User: I have two sequences in front of me. The target is a DUF4262 domain-containing protein from Planctomycetia: MKKFTPESYSAEVIRNIRLHGFHLTYVPAEEEPSFCYSTGLFETAGIPELFISSLPPALSGELAHSYARRFKASSPPVGQRIEKEKTDPFDYYLINVELADLREYVLASIKYYEDRPFSYLQLVFPDIDMLFPHEQGYDYDQVILGDYSGIGYLKR
The starting binder, a 94-residue minibinder, is: SKEYRQAWAYATLSALKEGRIVSYDNETVFEYSRENFSVVMPLSQLVKEAIEAAELIFKGDPEVLEKIRKYLEEDNPEEIIEKIEELLEKFLEQ

Predicted structure:
């Protein structure tokens, strides 16, 4: 495997958008937890790009592809629990996240879109016991950069 | 839930099996690639992620968690990964 330069990575992003409708970037954990984000969905599918933190690469990729198929050319629900499809491992939430809060993260999208507009949603997933971050007993270290504040109310 | 643990185990195992460990001049890295998706990380980071995944999957099983702890004490990174792969394969066989 060769290391990417900024130029060769940009070419890879463009190639994947052309061939597959979007590119996925995974950044492994160092001081911060890992994260994955899409580039291209806003342009090709008419839906927000997707940001996922703290999941392994294959699982992140499967969720991003599921999101793209499920919500293509529609308005994904924001701030409400989304029931999983058969091929998804869990329910999840999609929350709004400001580009200002992703500026240090979604570098490939910033480069690709330049001065064109785009937006992101963050996928929020449950822990191994199916508890979400607002639920009592939640036990996972998920980084949430988006607006999760309205979801803290648990309806019985 | 068993299905969630299976999905996490499968995703972890798939990444480990589809990727490869490669030595460059003065570093060893893990590479994982598929159609619209490429990952490169230090081998030490792969070990951390594999151990974390195993600990989550086997939460509540102190015998297995102790086995995982022993992997960290006695084995080199590549051997740790191999043992984690075997552990996950056995879990998925149930």
């Amino acid at each position: 495997m060769k290391k990417f330069t900024p130029e060769s990575y940009s070419a890879e992003v463009i190639r994947n958008i052309r061939l597959h409708g979007f590119h996925l970037t995974y950044v492994p954990a160092e001081e911060e937890p890992s994260f994955c984000y899409s580039t291209g969905l806003f342009e090709t599918a008419g839906i927000p790009e997707l940001f996922i933190s703290s999941l392994p690469p294959a699982l992140s990729g499967e969720l991003a592809h599921s999101y793209a198929r499920r919500f293509k050319a529609s308005s994904p629900p924001v701030g409400q629990r989304i029931e999983k499809e058969k091929t998804d491992p869990f329910d999840y939430y999609l929350i709004n996240v400001e580009l200002a809060d992703l500026r240090e993260y979604v570098l490939a999208s910033i480069k690709y879109y330049e001065d064109r507009p785009f937006s992101y949603l963050q996928l929020v997933f449950p822990d191994i016991d199916m508890l979400f971050p607002h639920e009592q007993g939640y036990d996972y270290d998920q980084v949430i950069l988006g607006d999760y504040s309205g979801i803290g109310y648990l309806k019985r | 839930s068993k299905e969630y643990r299976q999905a996490w185990a499968y995703a972890t195992l798939s990444a480990l099996k589809e990727g490869r460990i490669v030595s460059y001049d003065n570093e060893t890295v893990f590479e994982y690639s598929r159609e619209n998706f490429s990952v490169v990380m230090p081998l030490s980071q792969l070990v951390k992620e594999a151990i974390e995944a195993a600990e989550l999957i086997f939460k509540g099983d102190p015998e297995v968690l102790e086995k995982i702890r022993k992997y960290l004490e006695e084995d080199n990174p590549e051997e740790i990964i191999e043992k984690i792969e075997e552990l996950l394969e056995k879990f998925l066989e149930q």
Where does the binder sit?

Expert: On a surface made of the target's helix residues Glu12 to His20 and Pro57 to His65, the strand around Leu24 and Tyr26, and loops near Pro28, Pro89, Ile128 and Tyr140. The binder's helix 1 covers the loops and the Pro57 helix, strand 3 lies by Leu24 and Tyr26, and helix 2 reaches Pro28 and Tyr140. The structures, and whether each change helps or hurts binding, are computer predictions that no experiment has confirmed.

User: Round one makes two mutations, p.Arg5Glu in helix 1 and p.Glu27Leu in strand 2. What happens to binding?

Expert: It likely goes down, by a lot, and the baseline stays. Arg5 packs on target Ile128 and forms a salt bridge with target Asp129, while Glu27 pairs with target Lys3. With both changed, the model finds no pose it trusts. A plausible reason is charge: Glu5 would face Asp129 with the same sign, and Leu27 cannot pair with Lys3.

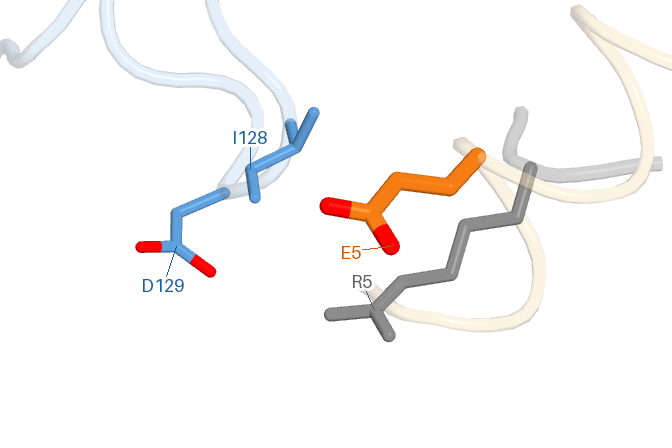
Close-up of p.Arg5Glu, with the old side chain gray, the new one orange, and target Ile128 and Asp129 blue. Here and below, any dashes link polar atoms that lie close in one sampled model; the discussion ignores those that don't recur across predictions.

User: Next, p.Tyr4Ser in helix 1, p.Gly19Thr in a loop and p.Gln45Leu in helix 2. Does this set compromise binding relative to the baseline?

Expert: Yes, it is predicted to compromise it, so the set is dropped. Tyr4 lies across target Phe90, Pro126, Asp127, Ile128 and Met130, and its side chain hydrogen-bonds to the backbone of Pro126. Ser4 bonds to the backbone of Ile128 instead and touches only Asp129 and Met130. Residue 19 has no steady contact either way, and residue 45 moves from target Ala29 to Pro28. The small Ser probably cannot cover what the aromatic ring covered.

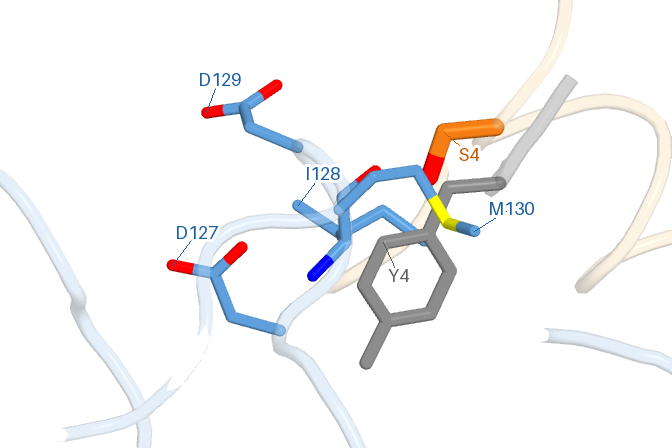
Close-up of p.Tyr4Ser, the old binder laid onto the new pose, with target Asp127, Ile128, Asp129 and Met130.

User: Now p.Glu31Asp, p.Phe37Leu, p.Ser38Ala and p.Glu49Ala. Might this variant be expected to bind the target more poorly?

Expert: Yes, much poorer binding is expected, and the baseline holds. In strand 3, Phe37 packs on target Leu24, Tyr26, Cys36, Pro57 and Gly61, and Ser38 lightly touches Phe4 and Leu24. Glu31 in strand 2 rests on target Met1, and Glu49 in helix 2 hydrogen-bonds to Tyr26. The new complex is not predicted with confidence, so no single loss can be blamed, though Ala49 certainly cannot make Glu49's side-chain bond.

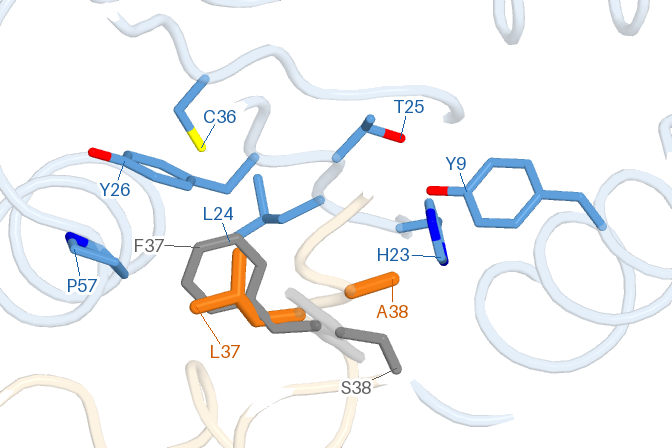
Close-up of p.Phe37Leu and p.Ser38Ala, with target Leu24, Tyr26, Cys36 and Pro57 among the residues drawn.

User: Against the same baseline, p.Ala7Ser and p.Trp8His in helix 1 come with p.Arg34Leu and p.Phe37Thr in strands 2 and 3. What happens to binding?

Expert: It likely goes down sharply, and nothing is kept. Ala7 packs on target Pro89, and Trp8 on Leu55, Pro56, Leu59 and Tyr140. Arg34 only grazes Ala58 and Glu62, while Phe37 has the contacts described above. Again the model commits to no pose. Two large aromatic side chains shrink together here, which may be the problem, but the round cannot separate them.

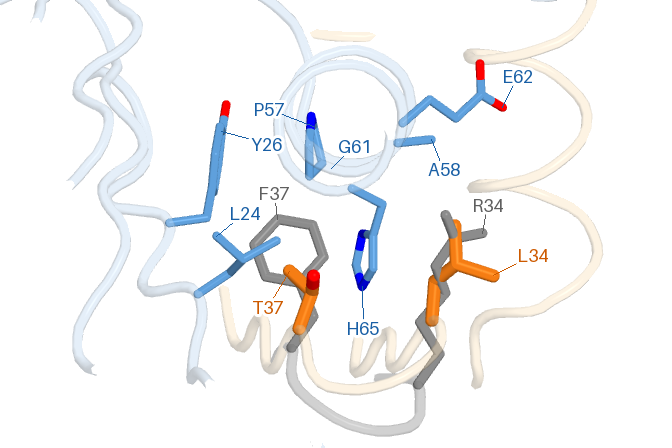
Close-up of p.Phe37Thr and p.Arg34Leu, with target Leu24, Tyr26, Pro57, Ala58, Gly61, Glu62 and His65.

User: Then p.Ala7Ile, p.Arg34Lys and p.Leu56Arg, the last in helix 2. Does this combination compromise binding?

Expert: No, it is a predicted improvement, and all three mutations enter the baseline. Ile7 still packs on target Pro89, and Lys34 loses the faint contacts of Arg34. Leu56 touches Tyr140; Arg56 touches both Tyr140 and Ile128. Trp8 also gains Phe125 and Ile128. The longer Arg56 side chain may help by reaching further, but the three changes are not tested apart.

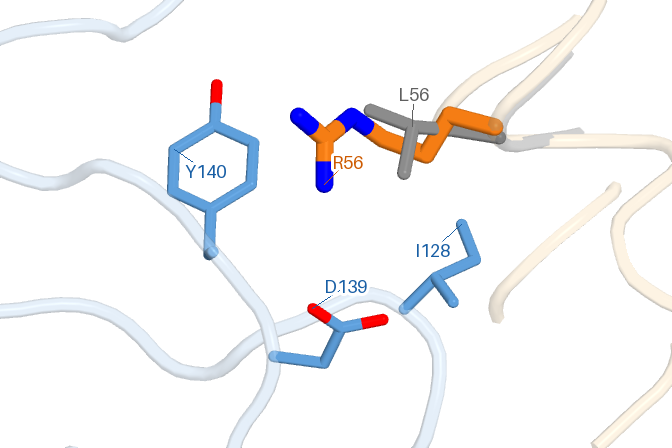
Close-up of p.Leu56Arg, with target Ile128, Asp139 and Tyr140.

User: On that baseline, p.Ala11Glu in helix 1 joins p.Ser38Thr and p.Val39Ala in strand 3. Might it be expected to bind more poorly?

Expert: Yes, far poorer binding is expected, and the baseline is unchanged. Ala11 packs on target Leu59; Glu11 does too, but comes close to target Glu62. Residues 38 and 39 keep their contacts with the target, while neighbouring Trp8 loses Pro56, Phe125 and Tyr140. Repulsion between the two acids is a likely contributor.

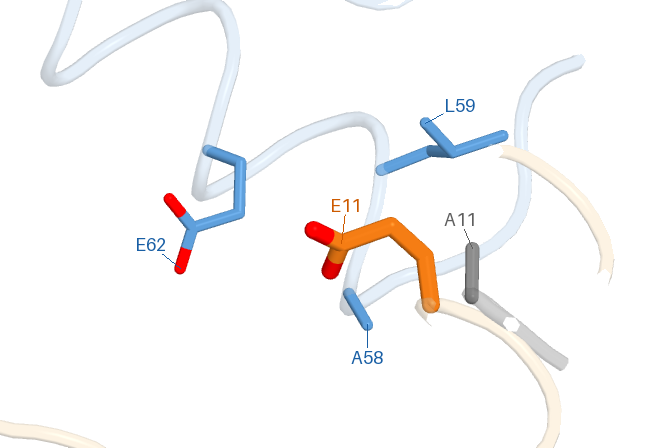
Close-up of p.Ala11Glu, with target Ala58, Leu59 and Glu62.

User: The same helix position now gets p.Ala11Tyr, together with p.Phe37Met. What happens to binding?

Expert: It likely goes up, by a large margin, and both mutations are carried forward. Tyr11 packs on target Ala58, Leu59 and Glu62, where Ala11 reached only Leu59. Met37 keeps Leu24, Tyr26 and Pro57, gives up Cys36 and Gly61, and picks up Ser60. The larger residue 11 plausibly fills space that Ala left open, though Met37 may share the credit.

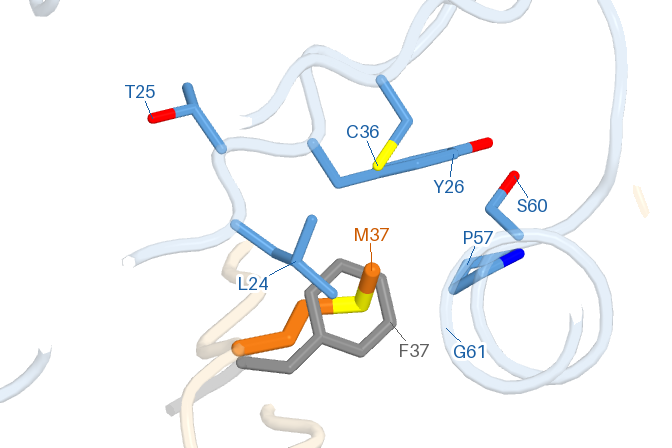
Close-up of p.Phe37Met, with target Leu24, Tyr26, Cys36, Pro57, Ser60 and Gly61 among the residues drawn.

User: Next come p.Tyr32Ser in strand 2, and p.Lys48Ile and p.Arg56Ser in helix 2. Do they compromise binding?

Expert: Yes, severely, according to the prediction, and they are discarded. Tyr32 packs on target Pro57 and Ala58, Lys48 lightly touches Glu30, and Arg56 covers Ile128 and Tyr140. The variant yields no reliable pose. Ser is much smaller than either Tyr or Arg, so lost coverage at both places is a reasonable guess.

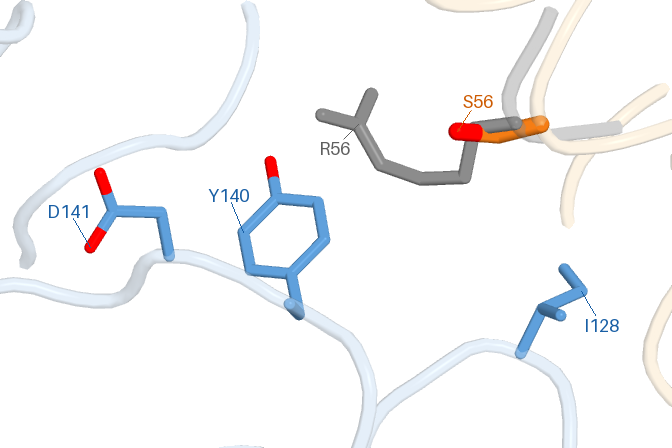
Close-up of p.Arg56Ser, with target Ile128, Tyr140 and Asp141.

User: What about p.Glu31Met with p.Tyr32Met, side by side in strand 2? Might binding be poorer?

Expert: Yes, much poorer binding is predicted, and the baseline stays. Residue 31 has no steady contact before or after. Tyr32 leaves Pro57 and Ala58, and Met32 finds no steady contact in their place. Met is greasy but not aromatic, so the flat ring may matter here.

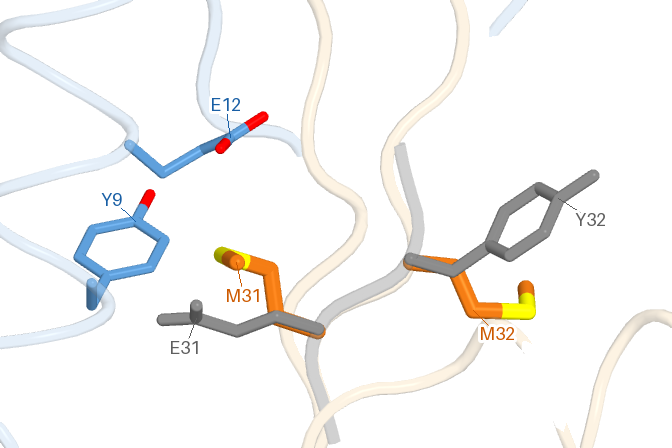
Close-up of p.Tyr32Met and p.Glu31Met, the old binder laid onto the new pose, with target Tyr9 and Glu12.

User: Back to helix 1 with p.Tyr4Ala, plus p.Met41Leu in strand 3. What happens to binding?

Expert: It likely goes down, and neither mutation is kept. Tyr4 packs on target Phe90, Asp127, Ile128 and Met130 and bonds to the backbone of Pro126; Ala4 keeps only Met130. Leu41 stays on Pro28 as Met41 did. The loss of the Tyr ring and its hydroxyl is the likelier cause.

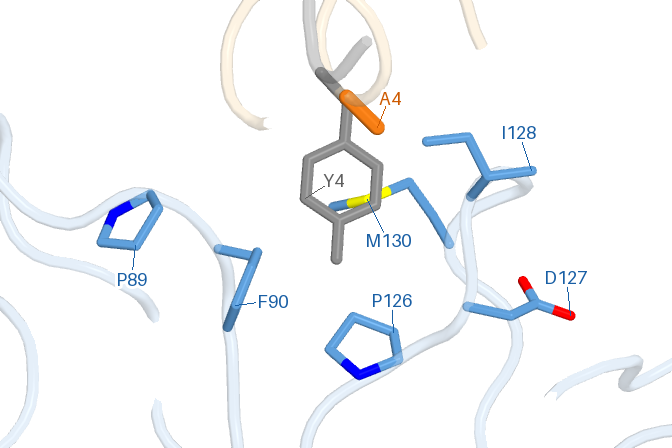
Close-up of p.Tyr4Ala, with target Pro89, Phe90, Pro126, Asp127, Ile128 and Met130.

User: Now p.Arg5Asp, p.Tyr24Phe in strand 1 and p.Glu35Ile in a loop. Does this compromise binding relative to the baseline?

Expert: Yes, the prediction is a large loss, so the baseline remains. Arg5 still has its salt bridge with target Asp129, Tyr24 packs on Met1, and Glu35's side chain hydrogen-bonds to His65. No dependable pose emerges afterwards. Asp5 would set an acid against Asp129, and Ile35 cannot make Glu35's side-chain bond; either could contribute.

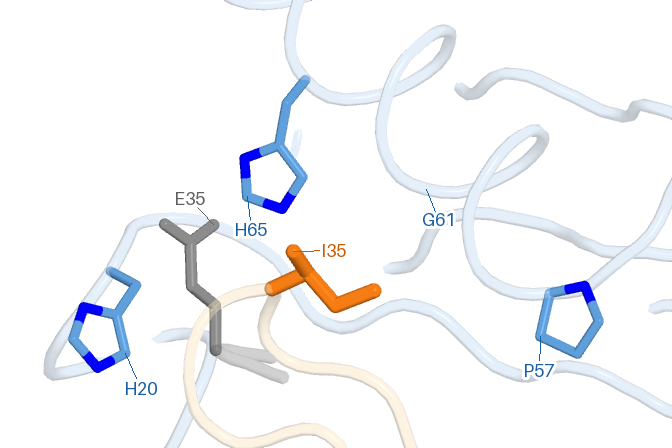
Close-up of p.Glu35Ile, with target His20, Pro57, Gly61 and His65.

User: Four changes follow: p.Thr12Glu, p.Asn36Gly, p.Gln45Leu and p.Ala53His. Might this variant bind more poorly?

Expert: No; it should bind better, and all four join the baseline. Asn36, in a loop, loses its side-chain bonds to target His65 and the backbone of Phe22, but Gly36's own backbone bonds to Asn16, His23 and Leu24. Leu45 packs on Pro28 and Glu30, His53 gains Pro56, and Glu12 barely meets Pro56. The contacts do not show which change matters most; the new packing in helix 2 may help.

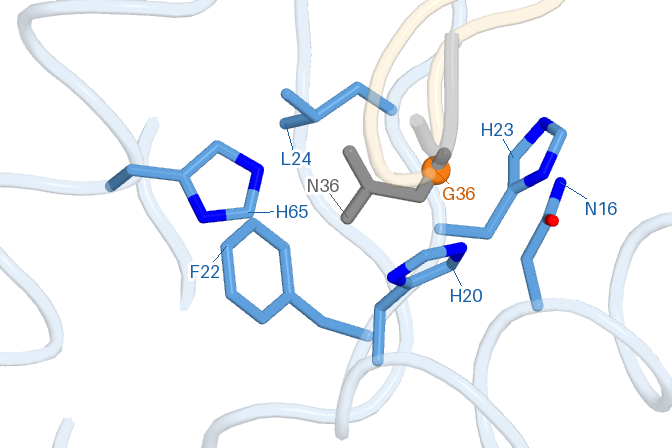
Close-up of p.Asn36Gly, with target Asn16, His20, Phe22, His23, Leu24 and His65.

User: With that baseline, p.Tyr4Ser returns, now beside p.Glu49Tyr. What happens to binding?

Expert: It likely drops a long way, and both are rejected. Ser4 keeps Met130 and bonds to the backbone of Ile128, but loses Phe90 and Asp127. Glu49 bonds to target Tyr26 and the backbone of Ala29; Tyr49 keeps the Ala29 bond and Pro28 but loses Tyr26. Lost aromatic coverage at residue 4 again fits, with residue 49 a possible partner in the loss.

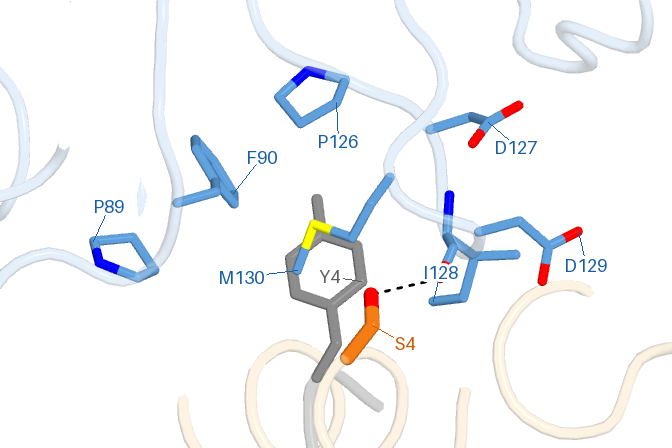
Close-up of p.Tyr4Ser, with target Phe90, Pro126, Asp127, Ile128 and Met130 among the residues drawn.

User: Then p.Tyr11Ala, p.Met37Leu, p.Glu49Tyr and p.Arg56Lys. Does this set compromise binding?

Expert: Yes, heavily, by the model's estimate, and the baseline stands. Ala11 retreats to Leu59 alone, Leu37 loses Tyr26, and Tyr49 shifts to Pro56 and Pro57. Lys56 still packs on Tyr140 but lacks Arg56's salt bridge with target Asp141. Smaller size at residue 11 is one likely factor among several.

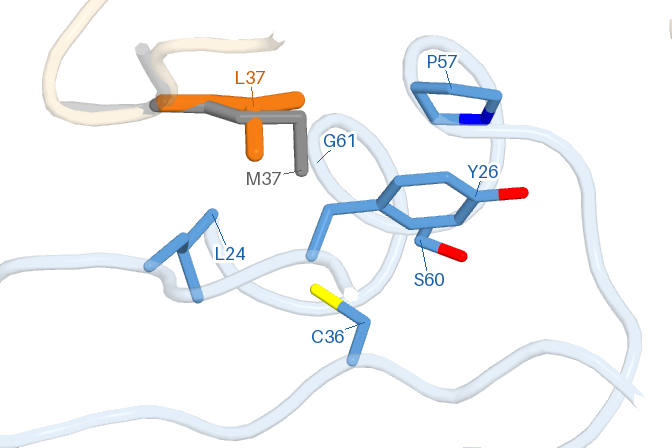
Close-up of p.Met37Leu, with target Leu24, Tyr26, Cys36, Pro57, Ser60 and Gly61.

User: Next, p.Tyr10Lys, p.Glu35Asp, p.Val40Ile and p.Ile81Leu. Might poorer binding be expected?

Expert: No; binding should be similar, so the baseline is left as it is. Residues 10 and 81 have no steady target contact before or after. Asp35 keeps the backbone bond and packing at His65, and Ile40 packs on Phe4, which Val40 only brushes. These are mild swaps or lie off the interface, which fits the flat result.

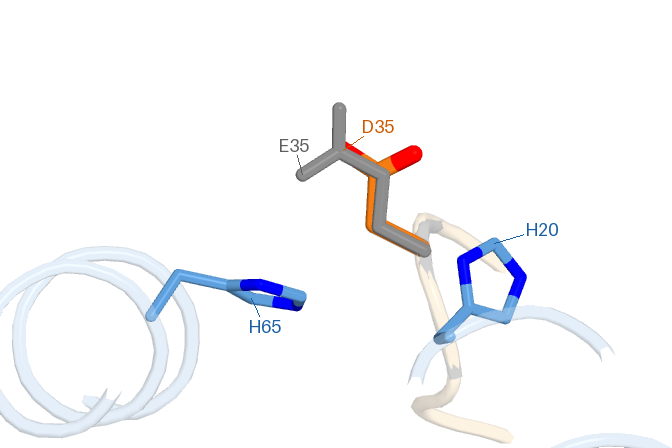
Close-up of p.Glu35Asp, with target His20 and His65.

User: And p.Glu35Gln, p.Leu45Arg and p.Arg56Ser together: what happens to binding?

Expert: It likely goes down, and the set is not adopted. Gln35 keeps its contacts with His65. Arg45 gains a salt bridge with target Glu30 and a bond to the backbone of Ala29, but leaves Pro28. Ser56 loses the salt bridge with Asp141 and barely meets Tyr140. The new charge pair apparently does not make up for what is lost, perhaps chiefly at residue 56.

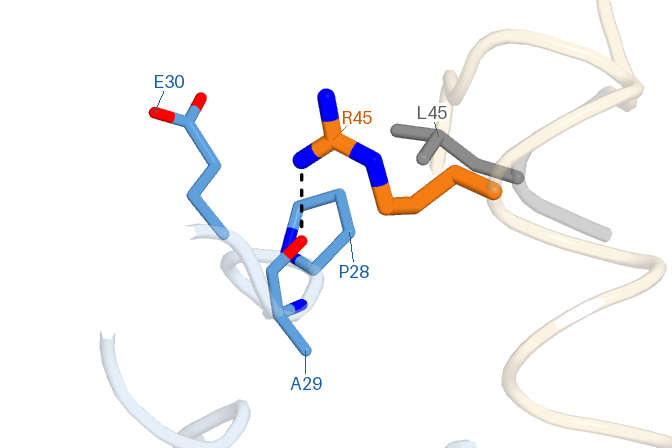
Close-up of p.Leu45Arg, with target Pro28, Ala29 and Glu30.

User: Which design ends up best overall?

Expert: The one carrying p.Ala7Ile, p.Ala11Tyr, p.Thr12Glu, p.Arg34Lys, p.Asn36Gly, p.Phe37Met, p.Gln45Leu, p.Ala53His and p.Leu56Arg. It is predicted to bind far better than the starting design: SKEYRQIWAYYELSALKEGRIVSYDNETVFEYSKEGMSVVMPLSLLVKEAIEHAERIFKGDPEVLEKIRKYLEEDNPEEIIEKIEELLEKFLEQ

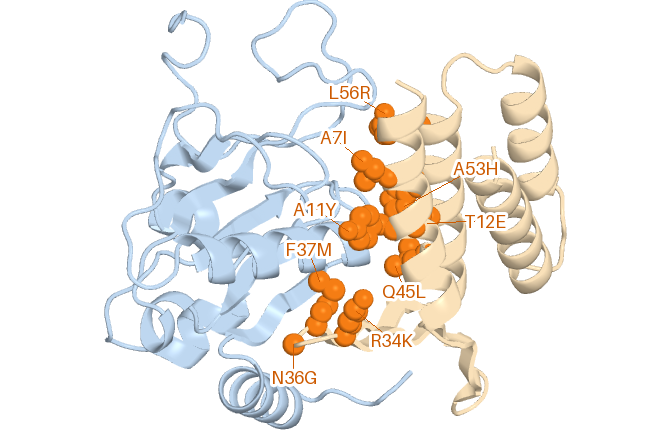
The whole final complex, target pale blue and binder pale orange, with side chains that differ from the start as orange spheres.

User: So what does this target want from a binder?

Expert: Every round mixes mutations, so these are leanings in the predictions, not proofs. They favor a helix 1 with Tyr4 over the Phe90 and Ile128 loops, Trp8 among Leu55, Leu59 and Tyr140, and Tyr11 on Ala58 and Leu59. Ser or Ala at residue 4 appears only in losing sets, as do Ala and Glu when they replace the baseline residue at 11. Residue 5 should be basic to pair with Asp129; both acids tried there fail.

In the strands, an aromatic Tyr32 suits Pro57, and Met37 suits Leu24, Tyr26 and Pro57, while Leu or Thr at 37 appears only in losing sets. Gly36 works through its backbone. In helix 2, Arg56 serves Tyr140 and Asp141 better than Ser or perhaps Lys, and Glu49 is worth keeping for Tyr26. Leu45 is less certain, since it appears in both a losing and a winning set.

Avoid acids facing Asp129 or Glu62, and avoid trimming the large side chains at the center. Positions without steady contact, such as 10 and 81, seem freer to vary.